The target is the UPF0435 protein BcerKBAB4_0386 from Bacillus mycoides.

Target sequence: MDLSVKSEANVEYMVEAIKEKLRMVNAGAMRAASFNEEMYEDLRDIYEHVMKRETFSISEMQAITEELGTLIKK

Starting binder sequence: SREELARRIGELLREFQESGLRDPVRGERIMLRIARLFRKAFPGVSVEIIPASESPSLSIERRGENVIIRIYVDGEALIVDVPVEVYEMVLQ

Structure prediction before any mutation:
Amino acid sequence: MDLSVKSEANVEYMVEAIKEKLRMVNAGAMRAASFNEEMYEDLRDIYEHVMKRETFSISEMQAITEELGTLIKK
Amino acid sequence: SREELARRIGELLREFQESGLRDPVRGERIMLRIARLFRKAFPGVSVEIIPASESPSLSIERRGENVIIRIYVDGEALIVDVPVEVYEMVLQ
């Protein structure tokens, strides 16, 4: 998988990986189609940050969720 | 532009010092944004987020021709090592 190539499939992969890693319960609005195409690299940056970590505090999880929310289409 | 991104980083550093130290969620968000902007504006610059146990704080240390910026949030530290001229651009 080559995340340097912008695609809807790569967005879906990253979003699902983040949801699983953070065990996000109310993540129904987080779908590939919900993300602004112009924010692809911002999403990848968050994804790489999340995948490097094994544990997250409550505040870290909330901060990440809020940052992801800024990447969703308004 | 690189100058606009640098100005935004400077704003975020000030916001961290003013409000990010007492609010862990806001501090974490500011840290993540600073890291992202440094990578976008200055892709050759060393930007690392590592586990840390220090209390939330911001430190800026000049070492010769480089400046080391350390941002401590709950459980993490952002370490950015930049040339002085990059740091001066951020201060504008």

Every structure and binding outcome we discuss is computed by a prediction model rather than measured.

## Trial 1: R39Q

With R39Q in place, predicted binding is far weaker than for the running best, which for now is the starting design. Arg39, on the binder's second helix, forms a salt bridge with the target's Asp45. Glutamine can make hydrogen bonds but has no charge, and the model cannot place this variant with confidence. We can infer that the charge pair matters.

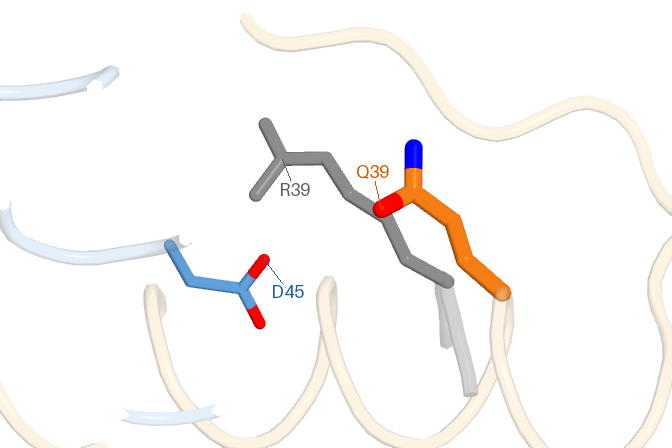
R39Q beside the target's Asp45, with the old side chain in gray, the new one in orange and target residues in blue. Here and below, any dashes link polar atoms that lie close in one sampled model; the text goes by what most predictions agree on, which may be fewer bonds.

## Trial 2: V25A/E28H/E76Q

The V25A/E28H/E76Q variant looks, in the prediction, like a worse binder than the running best. On the binder's second helix, Val25 rests against the target's Ser59, Gln62 and Ala63, and Glu28 against Glu60 and Ala63. Glu76, on its fourth strand, bonds to the target's His49 and Arg53. The edits shrink the valine and remove negative charge near Glu60, but with no reliable pose we cannot apportion the loss.

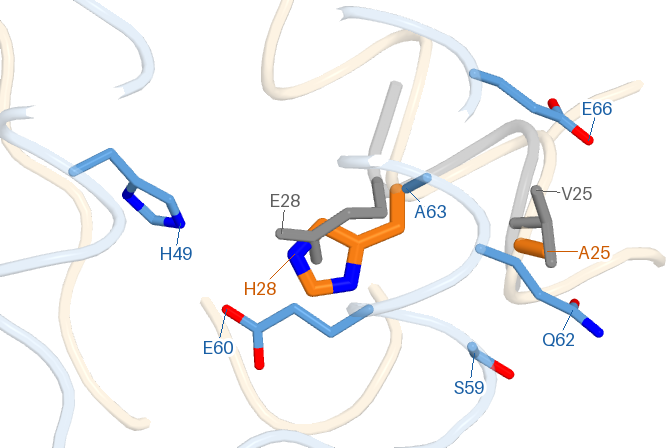
V25A and E28H with the target's His49, Ser59, Glu60, Gln62 and Ala63.

## Trial 3: R36Y

Applied to this binder, R36Y is predicted to be severely detrimental to binding. The binder's Arg36 lies against the target's Asp42 and Asp45 and forms salt bridges with Asp42 and Glu67. Tyrosine brings a rigid, neutral ring into this acidic patch, and the placement becomes uncertain. The site probably needs a positive charge on a flexible arm.

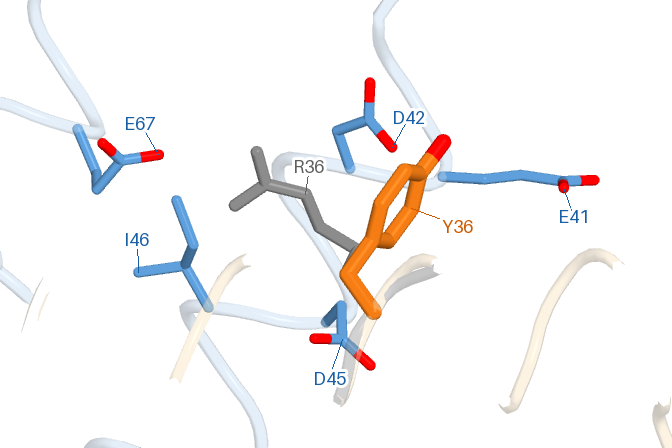
R36Y laid onto the earlier pose, among the target's Asp42, Asp45 and Glu67.

## Trial 4: V25N

With V25N in place, binding is expected to be much weaker than for the running best. This time the binder's Val25 changes alone. Its nonpolar side chain sits against the target's Ala63, Ser59 and Gln62, whereas asparagine offers an amide that needs hydrogen-bond partners. No dependable pose emerges, which suggests that valine's shape or nonpolar surface is important here.

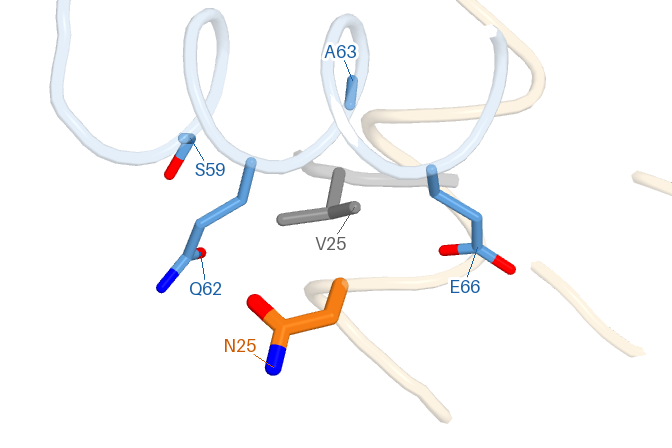
V25N near the target's Ser59, Gln62, Ala63 and Glu66.

## Trial 5: R39Y/E76D

The R39Y/E76D variant looks like a far worse binder than the running best in the model, which finds no convincing arrangement for it. Tyrosine at binder position 39 cannot keep the salt bridge to the target's Asp45. Aspartate at 76 retains the charge but has less reach toward the target's His49 and Arg53. Given the first trial, losing Arg39 could be enough, so we learn little about the aspartate.

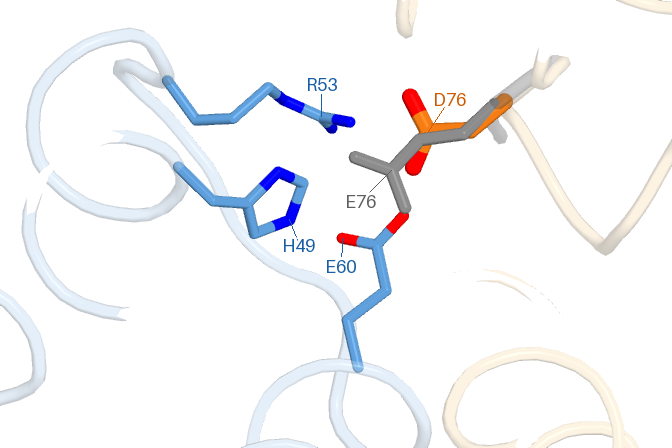
E76D laid onto the earlier pose, with the target's His49, Arg53 and Glu60.

## Trial 6: E76A

Applied to this binder, E76A is predicted to be beneficial for binding. The binder's Glu76 had a hydrogen bond to the target's His49 and a salt bridge to Arg53, but it also sat near the negative Glu60. Alanine only grazes Arg53 and Glu60. Meanwhile, the binder's loop residue Asp74 gains hydrogen bonds to the target's Ser57 and Ser59, and its Glu28 comes against Ser59.

So a salt bridge can be worth giving up. Plausibly, a small neutral side chain eases repulsion and lets the neighboring loop settle. We carry E76A forward in the new running best.

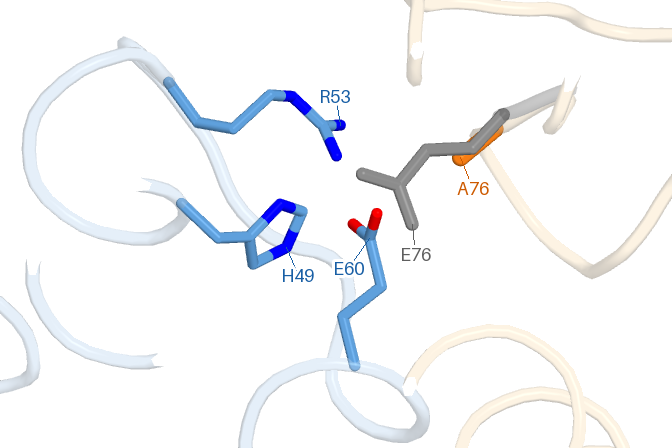
E76A with the target's His49, Arg53 and Glu60.

## Trial 7: V25I/L32R/I49V

With V25I/L32R/I49V in place, modelled binding is far weaker than for the running best. The binder's Leu32, on the second helix, and Ile49, on the first strand, both lie against the target's His49. One becomes charged and the other smaller, while Val25 grows beside the target's Ala63. Crowding or an awkwardly placed charge could be responsible, but the pose is too uncertain to tell.

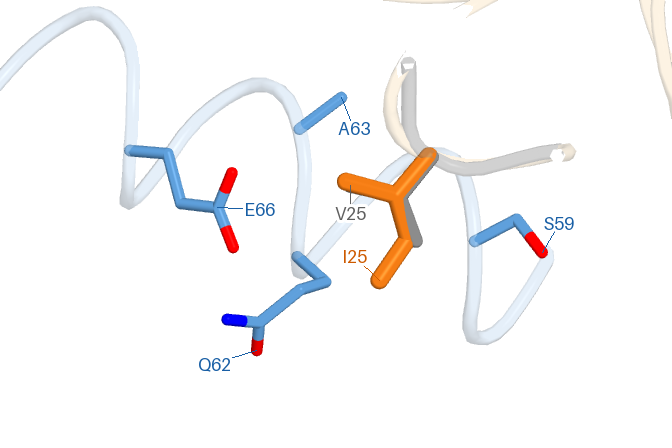
V25I laid onto the earlier pose, by the target's Ser59, Gln62 and Ala63.

## Trial 8: E28L/L32R/D74G

The E28L/L32R/D74G variant looks, by prediction, like a much worse binder than the running best. Here we do get a pose, but it has shifted. The binder's Arg32 reaches beyond the target's His49 to Asp45 and Ile46 and forms a salt bridge with Glu67. Leu28 only brushes the target's Ala63, where glutamate also touched Ser59 and Glu60. Gly74 trades the hydrogen bonds to the target's Ser57 and Ser59 for a backbone bond to Glu60.

Elsewhere, the binder's Val25 slides from Ser59 and Gln62 toward Glu66 and Glu67, its Arg29 leaves Ala63, and its Arg33 pairs with Glu38. The new salt bridges apparently do not make up for the disturbed fit.

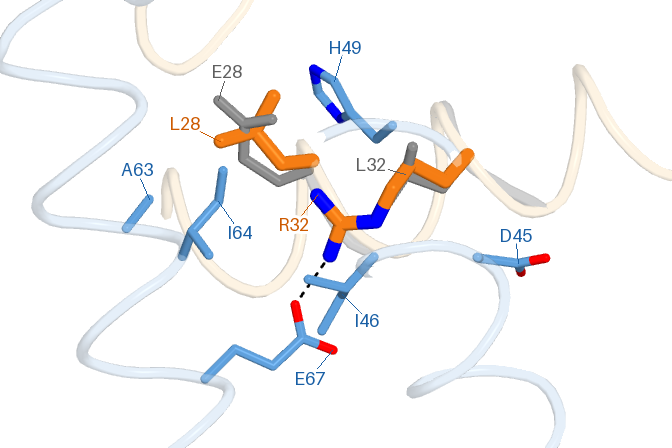
L32R and E28L, with the old binder laid onto the new pose, near the target's Asp45, Ile46, His49, Ala63 and Glu67.

## Trial 9: E28S/R33K/A76R

Applied to this binder, E28S/R33K/A76R is predicted to be strongly detrimental, and no trustworthy pose results. Serine at binder position 28 offers less surface to the target's Glu60 and Ala63. Lysine shortens Arg33, the second-helix residue paired with the target's Glu67. Arginine at 76 adds bulk and positive charge near the target's own Arg53. Any of these could contribute.

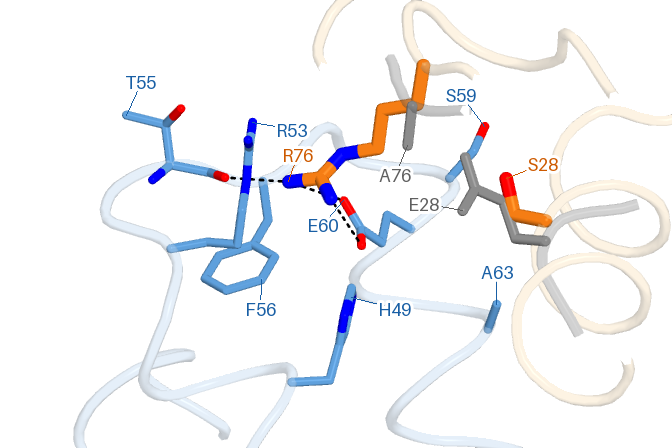
E28S and A76R with the target's His49, Arg53, Ser59, Glu60 and Ala63.

## Trial 10: R39W

With R39W in place, predicted binding is far weaker than for the running best, and the binder's position is unresolved. Tryptophan has plenty of surface but no charge to offer the target's Asp45. A polar amide and a large aromatic have now each fared poorly alone at binder position 39, pointing to the lost salt bridge as the common cause.

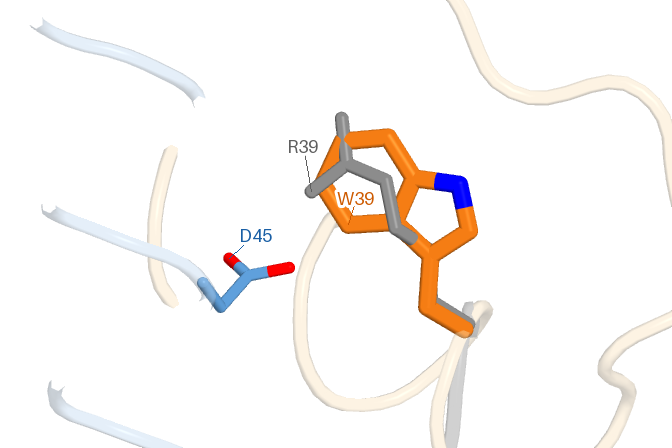
R39W laid onto the earlier pose, beside the target's Asp45.

## Trial 11: R29K/L32Q/D74L

The R29K/L32Q/D74L variant looks like a far worse binder than the running best in the computation, with no reliable placement. The binder's Arg29, on the second helix, lies across the target's Ala63 and forms salt bridges with Glu66 and Glu67. Lysine keeps the charge but lacks arginine's broad hydrogen-bonding tip. Gln32 makes the contact with the target's His49 more polar, and Leu74 has no side-chain hydrogen bonds for Ser57 or Ser59. We cannot separate these effects.

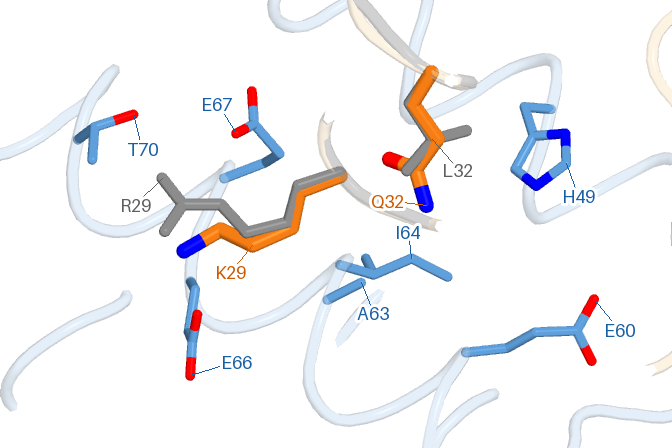
R29K and L32Q laid onto the earlier pose, near the target's His49, Ala63, Glu66 and Glu67.

## Trial 12: R33K/R39Y

Applied to this binder, R33K/R39Y is expected to be very detrimental to binding. The binder's Arg33 pairs with the target's Glu67, and its Arg39 with Asp45. Lysine might preserve the first pairing, but tyrosine cannot preserve the second, and the model settles on no clear pose. Since losing Arg39 could explain this by itself, lysine at 33 remains an open question.

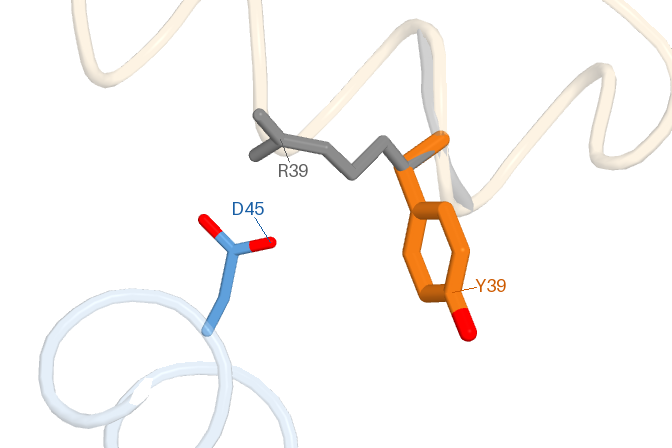
R39Y laid onto the earlier pose, next to the target's Asp45.

## Trial 13: R29E

With R29E in place, computed binding is much weaker than for the running best. This reverses the charge of a binder residue that bridges the target's Glu66 and Glu67. We have no dependable structure to inspect, but glutamate would give up those salt bridges and probably be repelled by the former partners as well.

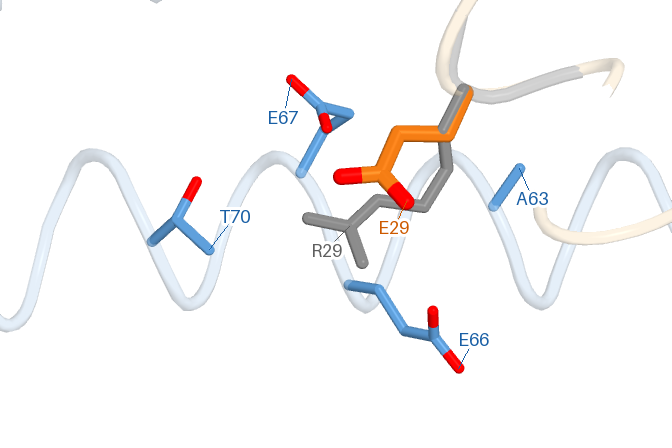
R29E laid onto the earlier pose, facing the target's Ala63, Glu66 and Glu67.

## Trial 14: R29N/R33Y/D74Y

The R29N/R33Y/D74Y variant looks, as modelled, like a far worse binder than the running best. The binder's Arg29 and Arg33, both partners of the target's Glu67, become neutral, and a bulky ring replaces Asp74 beside the target's Ser57 and Ser59. The pose is uncertain. Lost charge pairing is a likely contributor, though the loop edit may also matter.

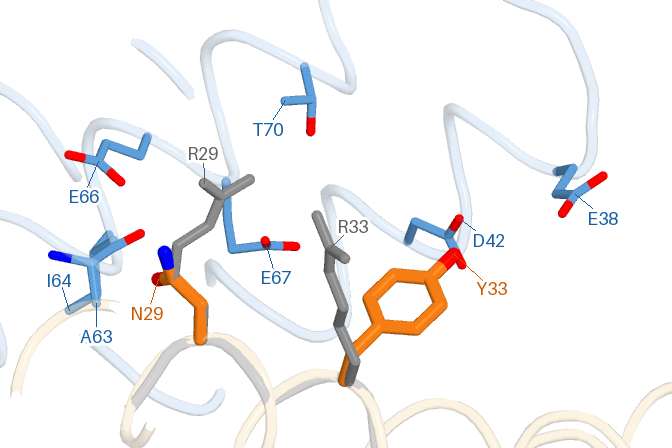
R29N and R33Y laid onto the earlier pose, near the target's Ala63, Glu66 and Glu67.

## Trial 15: R29P

Applied to this binder, R29P is predicted to be highly detrimental, again without a credible pose. Proline cannot make Arg29's salt bridges to the target's Glu66 and Glu67, and it tends to disrupt helices. Every replacement we have seen at binder position 29 belongs to a poorly scoring variant, so the simplest reading is that arginine itself suits the site.

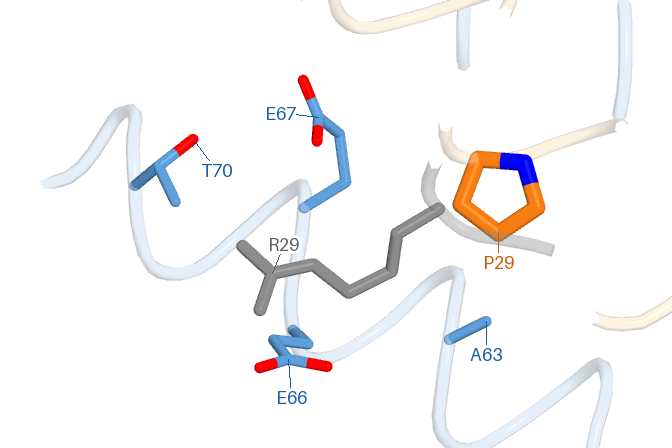
R29P with the target's Ala63, Glu66, Glu67 and Thr70.

## Trial 16: R33H

With R33H in place, binding is predicted to be far weaker than for the running best. Now we see binder position 33 changed alone. Arginine lies along the target's Glu67 and forms a salt bridge with it, while histidine is shorter and mostly uncharged at neutral pH. The model cannot place the variant reliably, suggesting that this contact depends on arginine's reach and charge.

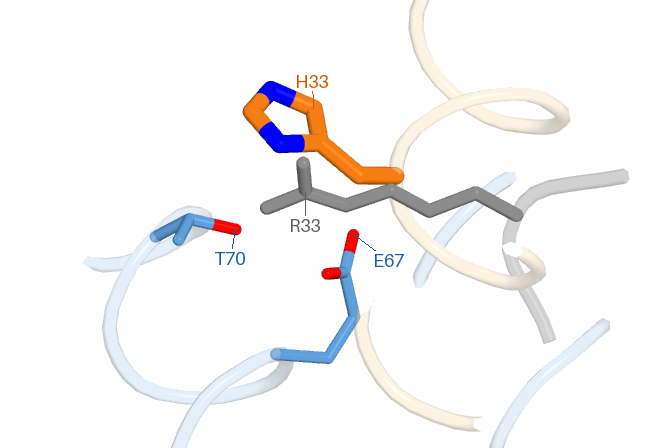
R33H beside the target's Glu67 and Thr70.

## Trial 17: E28Y/G75S

The E28Y/G75S variant looks, in the prediction, like a better binder than the running best. The binder's Glu28 had held a negative charge close to the target's Glu60. Tyrosine removes that charge, lays its ring against Glu60, Ala63 and Ile64, and hydrogen bonds to His49. In the binder's loop, Gly75 had only skimmed the target's Arg53 and Glu60, whereas serine bonds to both through backbone and side chain.

The binder's Pro24 also meets the target's Ser59. Its Asp74 loses the hydrogen bond to Ser59 and comes against the like-charged Glu60. Both edits plausibly help, though neither is tested alone, and both join the running best.

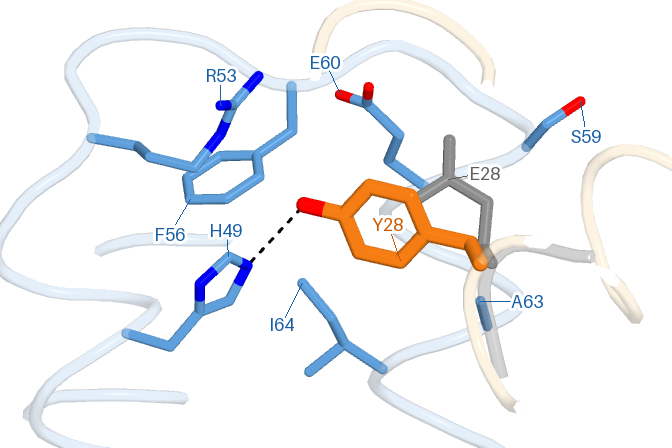
E28Y with the target's His49, Arg53, Glu60, Ala63 and Ile64.

## Trial 18: L32M/A35G/I49V

Applied to this binder, L32M/A35G/I49V is predicted to be beneficial for binding. The binder's Leu32 touched only the target's His49, while the longer, flexible methionine also reaches Ile46, Ile64 and Glu67. Val49 keeps isoleucine's contact with the target's His49. Position 35, on the second helix, makes no lasting target contact as alanine or glycine, so the contacts cannot explain its role.

The binder's Tyr28 now also rests against the target's His49 and hydrogen bonds to Arg53. Fuller nonpolar packing is a reasonable explanation, but the credit belongs to the edits together, and we keep them all.

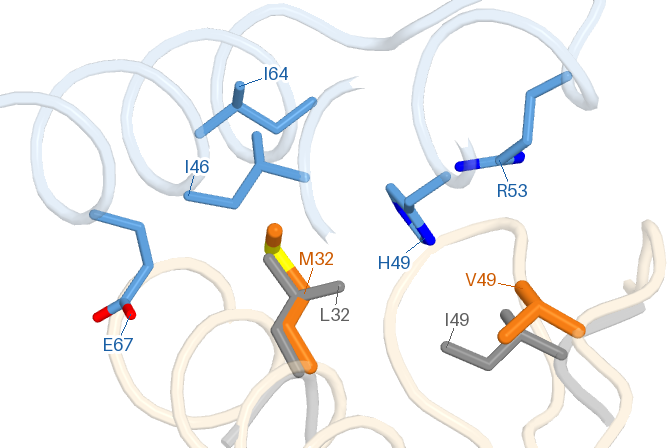
L32M and I49V with the target's Ile46, His49, Arg53, Ile64 and Glu67.

## What the target wants

The best design overall carries E28Y/L32M/A35G/I49V/G75S/E76A. It is predicted to bind far better than the starting design, with a confidently modelled interface.

Final binder sequence: SREELARRIGELLREFQESGLRDPVRGYRIMMRIGRLFRKAFPGVSVEVIPASESPSLSIERRGENVIIRIYVDSAALIVDVPVEVYEMVLQ

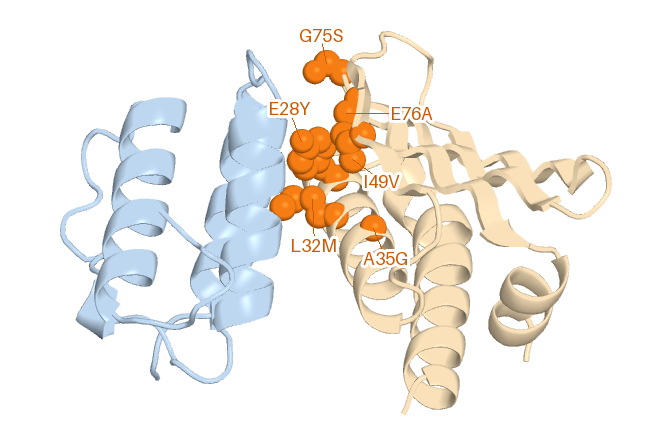
The whole final complex, with the target in pale blue, the binder in pale orange and side chains that differ from the start as orange spheres.

The predictions favor, first, a row of positive side chains along the binder's second helix. Arg29 meets the target's Glu66 and Glu67, Arg33 meets Glu67, Arg36 meets Asp42 and Glu67, and Arg39 meets Asp45. The binder's Lys40 also pairs with Asp42, though it is never varied.

Beside that row, they favor close packing: valine at binder position 25 against the target's Ser59, Gln62 and Ala63, tyrosine at 28 with its ring on Ile64 and its hydroxyl toward His49 and Arg53, and methionine at 32 reaching Ile46 and Ile64. The binder's Val49 adds a nonpolar contact with the target's His49. Around the loop, they favor small residues, with the binder's Asp74 bonding to the target's Ser57, Ser75 bonding to Arg53 and Glu60, and alanine at 76.

What they disfavor is neutralizing or reversing any of those arginines, or putting asparagine at binder position 25. More tentatively, they argue against arginine or glutamine at 32 and against glutamate at 28 or 76, close to the target's Glu60.